# Side-chain swaps in a minibinder against CesT

The target is the Tir chaperone protein (CesT) from Caballeronia.

Target sequence: MQEWHKALLTDFCEVVDIPASDQVLSGGSIDVDGFSVDFLDLEDDESALYVNFHYGIVTAGRTYTVFRLLLEANLLVYAKDDARLGLDPSTGGVILFLRFSEDAGLDGEQLSDILSHYADHARYWRTQIFEASDEMYEGVARGDYTWLQV

Starting binder sequence: QDYSKFGVDLTEEEYEELIEMASSIIEHFKEKEKKSGSKDSKITARDIIENVEFLKEILEYYLNN

Computed backbone of the complex, before any changes:
């Protein structure tokens, strides 16, 4: 349960060449390609490791499209992975929540590859939605969903 | 918390559209949760339901405030 989380995270830290500090192993944050990532274990789901991947902060004026995309992403992302996009309303932060089952038998290299993949996905959100020009954003608002695919 | 900055640029109609969409997604995954054969699939469906219910609560807060 908690020990298999520590083993996985220790293996991950070795793969990516960072210290397996008490902060990482106790729910601290790391940086993945410019995005903050948290590791969590939940008391009522000890067979899984949860990951919070912070995508960015919603800019005022784009709220409708962001909510629509968050709602739709939960449908699309679920179909491919045990993943969902949500919102921290206190900050406006868009967060990808990932769930990894112990039964999946992940190692640190696989976890590293998965987090790099979602860093690419987060970068598309940053560039196409959070920081995009009004012209690009207008295309997203009309329902061009190509960056919702994982 | 400072929810007001999130909702300032939506019309009442836009909130209602998003709330309806959230409700439809919740119903969809409630059916998937019932029909799921595995513990992991039930947990994933439940987590999605809870996440979308939270998004819906935010939208309802802004619609009424």
């Amino acid at each position: 349960m908690q020990e298999w989380h520590k083993a996985l995270l220790t293996d991950f830290c070795e793969v990516v060449d960072i210290p397996a500090s008490d902060q990482v192993l106790s729910g601290g944050s790391i940086d993945v390609d410019g995005f903050s990532v948290d590791f969590l274990d939940l008391e009522d789901d000890e067979s899984a490791l949860y990951v919070n991947f912070h995508y960015g902060i919603v800019t005022a004026g784009r709220t409708y499209t962001v909510f629509r995309l968050l709602l739709e992403a939960n449908l699309l992302v679920y179909a491919k992975d045990d993943a969902r996009l949500g919102l921290d309303p206190s900050t406006g932060g868009v967060i990808l929540f990932l769930r990894f089952s112990e039964d999946a038998g992940l190692d640190g290299e696989q976890l590293s590859d998965i987090l790099s993949h979602y860093a690419d996905h987060a970068r598309y959100w940053r560039t196409q939605i959070f920081e995009a020009s009004d012209e690009m954003y207008e295309g997203v608002a009309r329902g061009d969903y190509t960056w919702l695919q994982v | 918390q400072d929810y007001s900055k999130f909702g300032v640029d939506l019309t009442e109609e836009e909130y209602e559209e998003l709330i309806e969409m959230a409700s439809s997604i919740i119903e969809h995954f409630k059916e998937k949760e019932k029909k799921s054969g595995s513990k992991d699939s039930k947990i994933t469906a439940r987590d999605i339901i809870e996440n979308v219910e939270f998004l819906k609560e935010i939208l309802e807060y802004y619609l009424n405030n």

All structures and binding effects here are computed estimates that only experiment could confirm.

## 1. Ala22 to Thr

Swapping the binder's Ala22 to Thr probably impairs binding, by a clear margin in the prediction. Ala22, in the binder's first helix, rests against the target's Leu71, and the variant has no reliable modelled pose. Threonine is larger, partly polar and less suited to helices, so it may fit this nonpolar contact poorly. The starting design remains the incumbent, the best design so far.

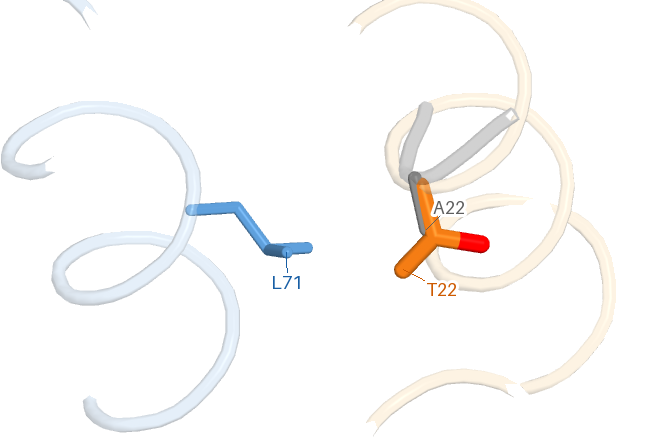
Ala22 to Thr beside the target's Leu71, with the old side chain in gray, the new one in orange and target residues in blue. Each close-up shows one of several predicted models, with close polar atoms joined by dashes; the text follows the consensus of the predictions, so the two can differ.

## 2. Asp47 to Leu

Relative to the incumbent, Asp47 to Leu seems to favor complex formation strongly in the model. The aspartate, in the binder's second helix, only grazes the target's Arg84, whereas leucine packs against both Arg84 and Tyr50 on the target's strands. An acid might look the natural partner for arginine, but arginine also has a hydrocarbon stem. That stem and the tyrosine ring plausibly offer a surface that leucine can bury. This variant becomes the incumbent.

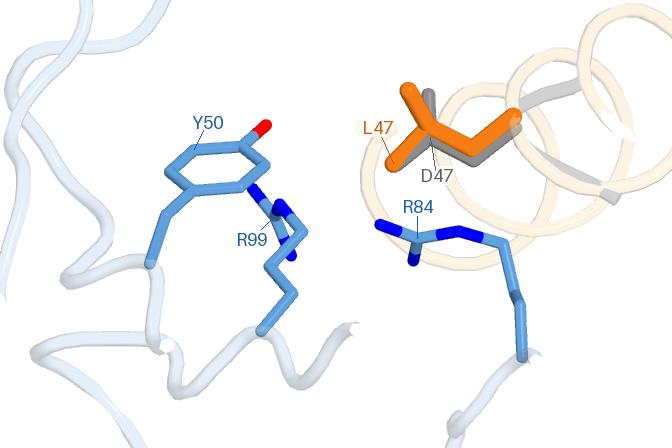
Asp47 to Leu with the target's Tyr50, Arg84 and Arg99.

## 3. Leu18 to Lys, Met21 to Pro, Ile43 to Leu

For binding to the target, Leu18 to Lys, Met21 to Pro and Ile43 to Leu are together predicted to be highly detrimental. In the incumbent, Leu18 lies against the target's Tyr64, Arg68 and Leu71, Met21 against its Leu71 and Glu72, and Ile43 against its Arg99. The variant cannot be placed with confidence. Lysine brings positive charge near an arginine and proline can break the first helix, but neither effect is isolated. The incumbent stays.

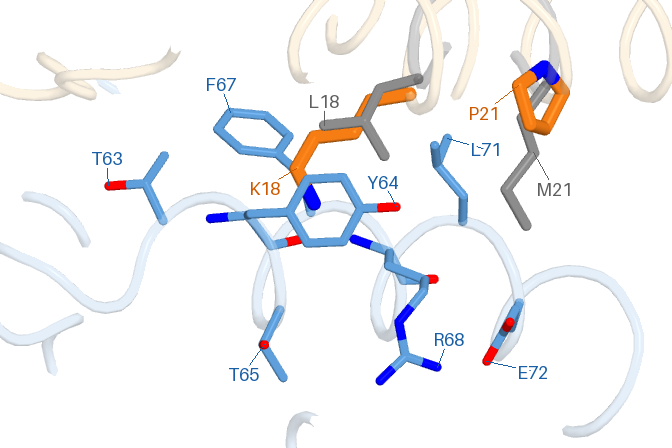
Leu18 to Lys and Met21 to Pro, overlaid on the earlier pose, near the target's Tyr64, Arg68, Leu71 and Glu72.

## 4. Asp40 to Gly

If Asp40 is swapped to Gly, the binder is expected to bind about equally well. The binder's aspartate forms a salt bridge with the target's Arg99 and a hydrogen bond with its Ser101, but also sits near its negatively charged Asp103. Glycine retains only a faint contact with Arg99. Lost attraction and relieved repulsion may roughly cancel. The incumbent keeps Asp40.

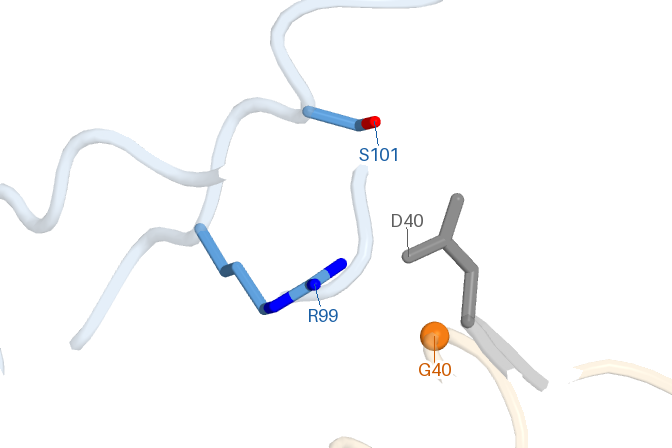
Asp40 to Gly with the target's Arg99 and Ser101.

## 5. Asp2 to Glu, Leu18 to His, His28 to Trp, Leu47 to Ile

Combining Asp2 to Glu, Leu18 to His, His28 to Trp and Leu47 to Ile likely disfavors complex formation, with a large predicted loss. No dependable pose emerges. The binder's Asp2 and His28 hardly reach the target, so suspicion falls on the two well-packed leucines. Histidine is more polar than Leu18, and isoleucine branches closer to the backbone than Leu47. The swaps cannot be judged separately, and none is kept.

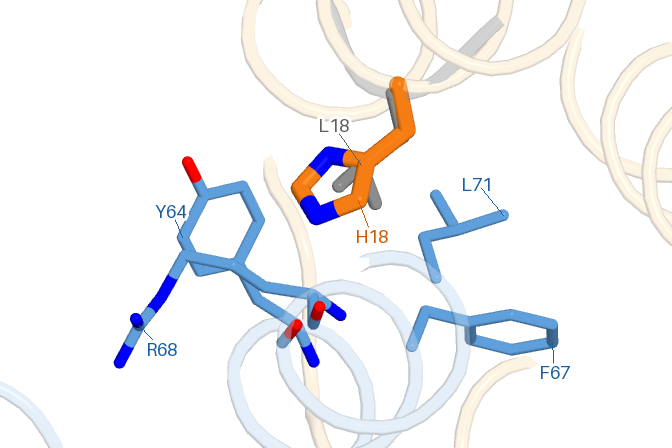
Leu18 to His, overlaid on the earlier pose, with the target's Tyr64, Phe67, Arg68 and Leu71.

## 6. Leu55 to Arg

Leu55 to Arg probably impairs binding severely, according to the model. Leu55, in the binder's second helix, packs against the target's Leu70 and Leu71, and with arginine the pose becomes uncertain. Burying a long, charged side chain among leucines would strip away its water without supplying a counter-charge, which may explain the loss. Leu55 stays.

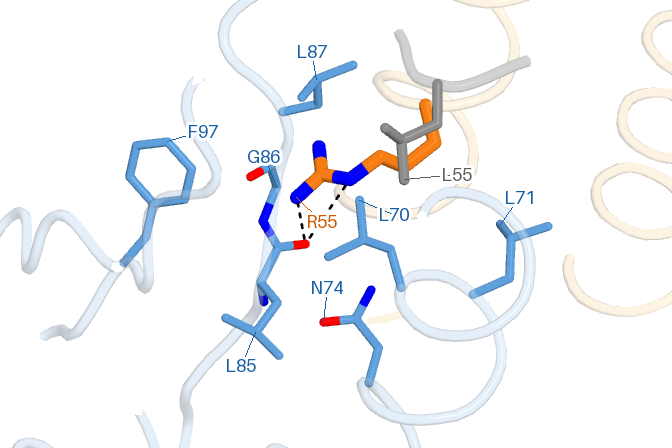
Leu55 to Arg among the target's Leu70, Leu71, Asn74 and Leu87.

## 7. Asn51 to Arg

Relative to the incumbent, Asn51 to Arg seems to disfavor complex formation sharply in the prediction. The binder's Asn51 hydrogen-bonds to the target's Asn74 and to the backbone of its Leu85, while resting against its Arg84. The variant yields no trustworthy pose. A compact amide can both donate and accept hydrogen bonds, whereas arginine is probably too long to reproduce them and brings like charge toward Arg84. Asn51 stays.

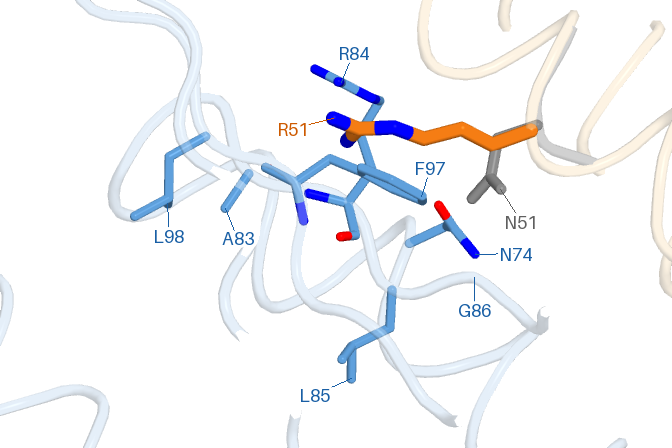
Asn51 to Arg, overlaid on the earlier pose, with the target's Asn74, Arg84 and Leu85.

## 8. Leu47 to Met

For binding to the target, Leu47 to Met is computed to be detrimental. Methionine still packs against the target's Tyr50 and Arg84, and the binder's Lys32 even gains a contact with the target's Tyr78, so the contacts do not explain the decline. Leucine may fit more snugly, or lose less freedom on binding than the flexible methionine. The incumbent keeps Leu47.

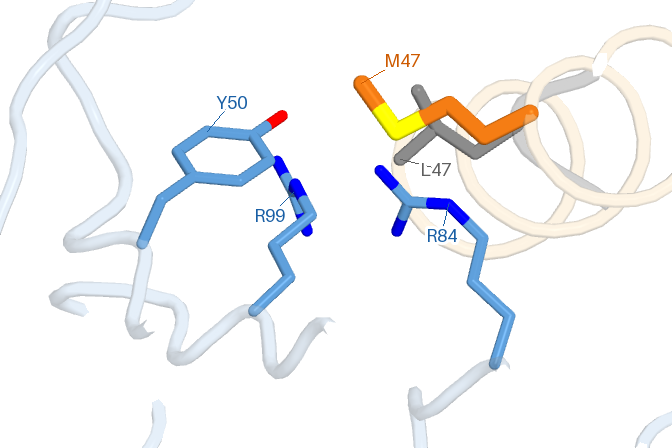
Leu47 to Met with the target's Tyr50, Arg84 and Arg99.

## 9. Leu18 to Lys, Asp40 to Asn, Asn51 to His

If Leu18 to Lys, Asp40 to Asn and Asn51 to His are all made, the binder is predicted to bind much worse. The model finds no convincing pose. Since the binder's position 40 tolerates losing its side chain, the other swaps are the likelier causes. Lysine puts charge into the packing at position 18, and histidine may misalign the hydrogen bonds at position 51. The incumbent is unchanged.

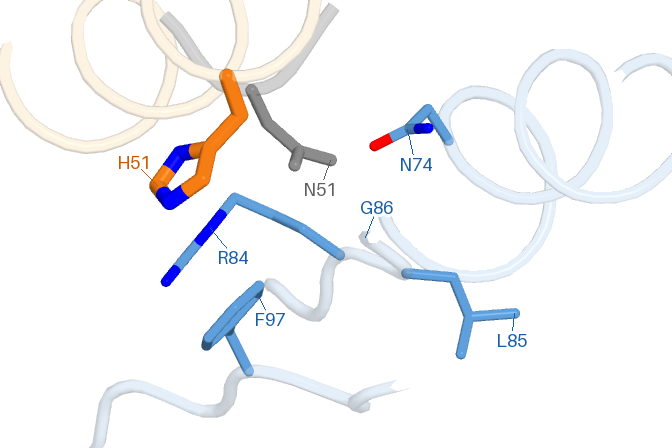
Asn51 to His, overlaid on the earlier pose, with the target's Asn74, Arg84 and Leu85.

## 10. Glu14 to Leu, Asn51 to His, Phe54 to Tyr

Together, Glu14 to Leu, Asn51 to His and Phe54 to Tyr likely disfavor complex formation, and the computed penalty is large. In the incumbent, Glu14 packs against the target's Tyr64 and Phe54 against its Pro89, while the variant's placement is unresolved. Replacing the binder's Asn51 again accompanies a steep loss, though the other swaps may contribute. None is carried forward.

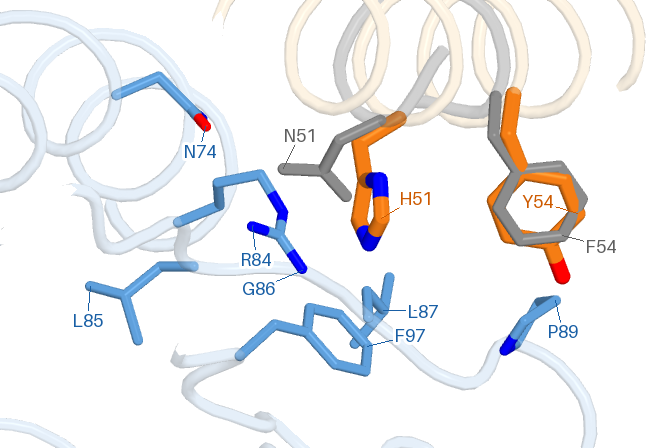
Asn51 to His and Phe54 to Tyr, overlaid on the earlier pose, with the target's Asn74, Arg84, Leu85 and Pro89.

## 11. Leu10 to Val, Glu17 to Arg, Asn51 to Trp, Leu55 to Met

Leu10 to Val, Glu17 to Arg, Asn51 to Trp and Leu55 to Met probably impair binding greatly, as modelled together. No reliable pose results. The binder's Leu10 and Glu17 both engage the target's Tyr64, by packing and a hydrogen bond respectively, and Leu55 meets the target's leucines. Tryptophan is far bulkier than Asn51, making it a plausible but unproven cause. The incumbent holds.

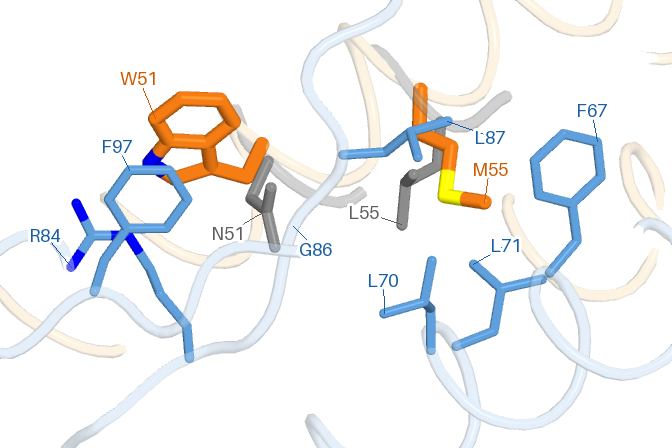
Asn51 to Trp and Leu55 to Met with the target's Phe67, Leu70, Leu71, Arg84 and Leu87.

## 12. Leu18 to Gln, Ala22 to Ser, Leu47 to Pro, Ile48 to Ser

Relative to the incumbent, Leu18 to Gln, Ala22 to Ser, Leu47 to Pro and Ile48 to Ser seem to disfavor predicted complex formation heavily. The variant has no well-defined pose. Three nonpolar binder residues turn polar, including Ile48, which packs against the target's Asn74, Tyr78 and Arg84, and a proline enters the second helix. Both packing and folding may suffer. All four swaps are dropped.

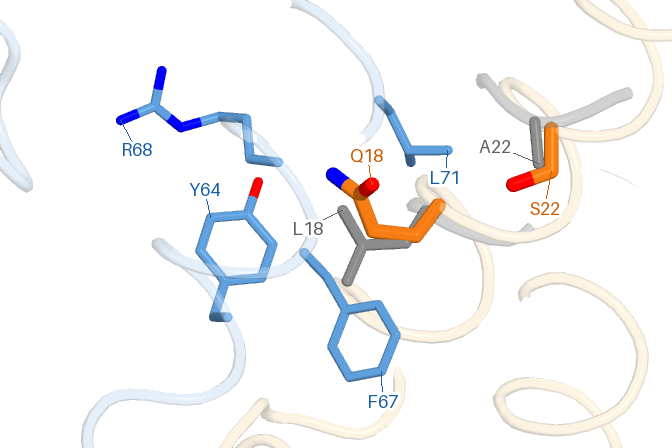
Leu18 to Gln and Ala22 to Ser, overlaid on the earlier pose, with the target's Tyr64, Phe67, Arg68 and Leu71.

## 13. Phe6 to Ile

For binding to the target, Phe6 to Ile is predicted to be roughly neutral. Phe6, in the binder's N-terminal loop, lies against the target's Pro89 and Gly92. Isoleucine keeps Pro89 and trades Gly92 for the target's Phe67 and Leu87. One nonpolar contact apparently substitutes for another, with no need for an aromatic ring. The incumbent keeps Phe6.

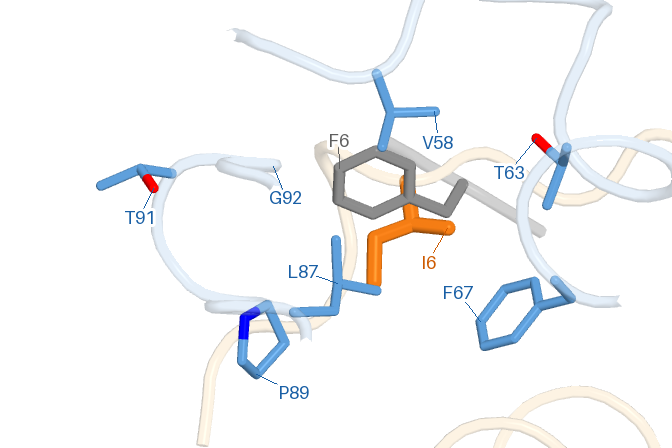
Phe6 to Ile with the target's Phe67, Leu87, Pro89 and Gly92.

## 14. Leu10 to Met

If Leu10 is swapped to Met, the binder is expected to bind better. In the incumbent, this loop leucine packs only against the target's Tyr64, whereas methionine also reaches its Thr63 and Phe67. The backbone of the binder's Asp9 gains a hydrogen bond to Thr63 as well. The longer, flexible side chain may settle the loop against the target's helix. This variant becomes the incumbent.

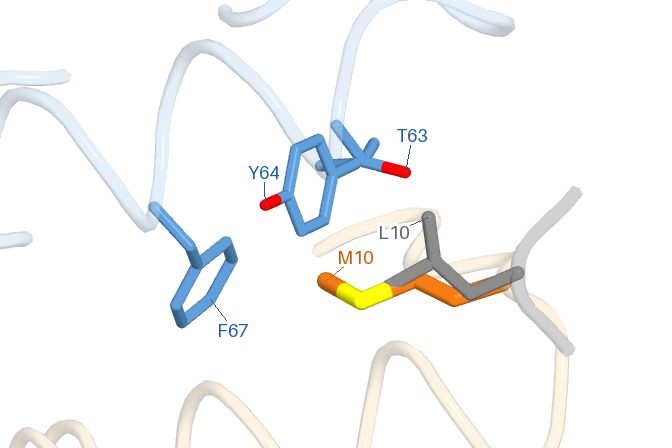
Leu10 to Met with the target's Thr63, Tyr64 and Phe67.

## 15. Val8 to Ile, Met10 to Trp, Leu55 to Val

Val8 to Ile, Met10 to Trp and Leu55 to Val likely disfavor complex formation, with a steep predicted decline. The binder's Trp10 keeps methionine's partners and adds a hydrogen bond to the target's Thr63, but the binder's Asp9 loses its own. Ile8 only brushes the target's Phe67, against which Val8 packs. The shorter Val55 keeps the target's Phe67 and Leu71 but loses its Leu70 and Leu87. Looser packing probably outweighs the new bond, and the incumbent stays.

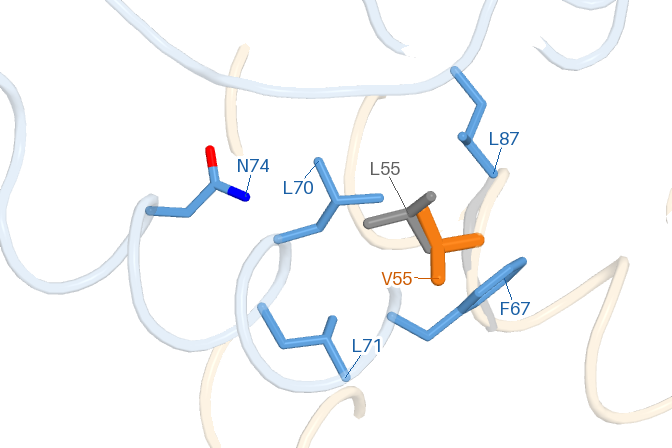
Leu55 to Val with the target's Phe67, Leu70, Leu71 and Leu87.

## 16. Gly7 to Lys, Glu12 to Gln, His28 to Lys, Ile48 to Thr

Gly7 to Lys, Glu12 to Gln, His28 to Lys and Ile48 to Thr together probably improve binding, the model suggests. The binder's Thr48 still packs against the target's Asn74 and replaces isoleucine's packing on the target's Arg84 with a hydrogen bond. The other three positions make little or no contact before or after, and the binder's Phe29 loses the target's Leu75. A hydroxyl suits Thr48's polar neighbors, but the more positive overall charge could also matter. All four swaps enter the incumbent.

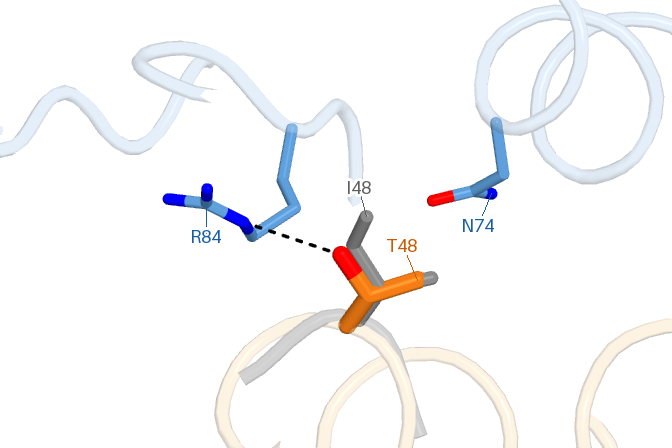
Ile48 to Thr with the target's Asn74 and Arg84.

## 17. Lys5 to His, Phe6 to Ile, Asp9 to Arg

Relative to the incumbent, Lys5 to His, Phe6 to Ile and Asp9 to Arg seem to favor complex formation in the prediction. None of these loop positions holds a steady contact in the incumbent. In the variant, His5 hydrogen-bonds to the backbone of the target's Pro89 and packs against its Ser90, while Ile6 meets its Gly92. The binder's Arg9 bonds to the target's Thr63 through its backbone, which does not in itself require arginine. The loop appears better anchored, though no single swap can be credited. All three are carried forward.

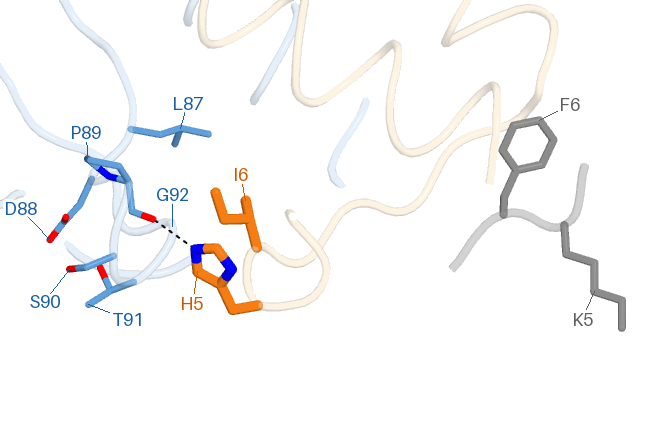
Lys5 to His and Phe6 to Ile, with the old binder overlaid on the new pose, beside the target's Pro89, Ser90 and Gly92.

## 18. Thr11 to Asp

For binding to the target, Thr11 to Asp is computed to be about neutral. Neither side chain makes a lasting contact from this position in the binder's loop, so the added charge presumably faces solvent. The incumbent keeps Thr11.

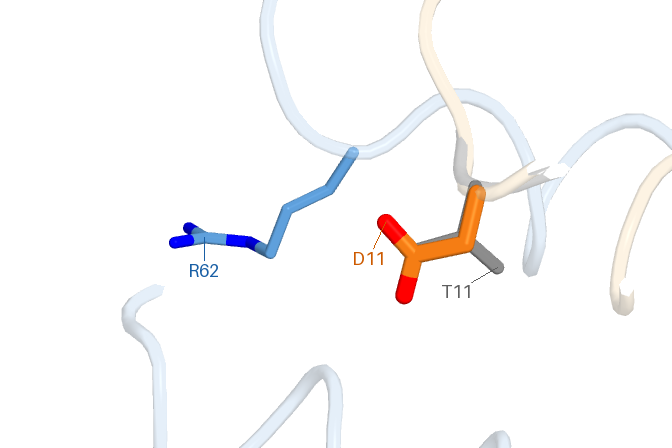
Thr11 to Asp near the target's Arg62.

## What the predictions favor

The best design overall is variant 17, which has a confidently modelled interface and is predicted to bind far better than the starting design. It carries His5, Ile6, Lys7, Arg9, Met10, Gln12, Lys28, Leu47 and Thr48.

Final binder sequence: QDYSHIKVRMTQEEYEELIEMASSIIEKFKEKEKKSGSKDSKITARLTIENVEFLKEILEYYLNN

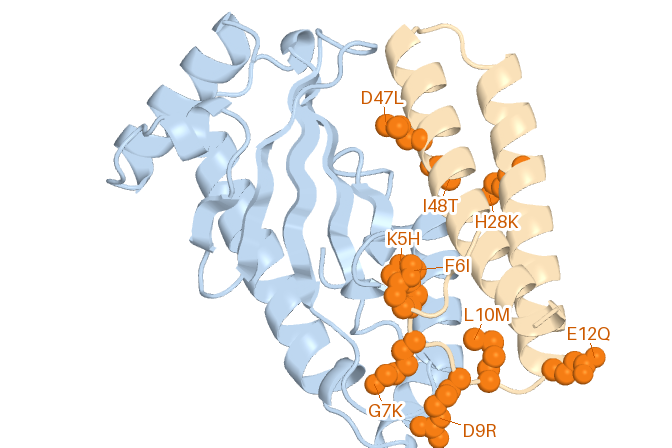
The whole final complex, with the target in pale blue, the binder in pale orange and side chains that differ from the start as orange spheres.

The predictions favor nonpolar packing along the target's helical surface from Tyr64 to Leu71. The binder supplies it with methionine at 10, leucine at 18 and 55, and a small alanine at 22, supported by Met21, Ile25, Ile58 and Leu59. On the target's strands, Tyr50 and Arg84 prefer leucine at binder position 47 over aspartate or methionine.

Polar groups are favored where they meet specific partners. The binder's Asn51 links the target's Asn74 to the backbone of its Leu85, and every variant replacing it fares much worse. Thr48 and the loop residues His5, Ile6 and Arg9 belong to favorable combinations, though Thr48's bond to the target's Arg84 does not persist in the final model. Binder positions 11 and 40 tolerate the swaps tried.

The predictions argue against arginine at binder position 55, larger residues at 51 and threonine at 22. With less certainty, because these swaps come only in groups, they also discourage polar or charged residues at 18, a shorter side chain at 55 and proline in either helix.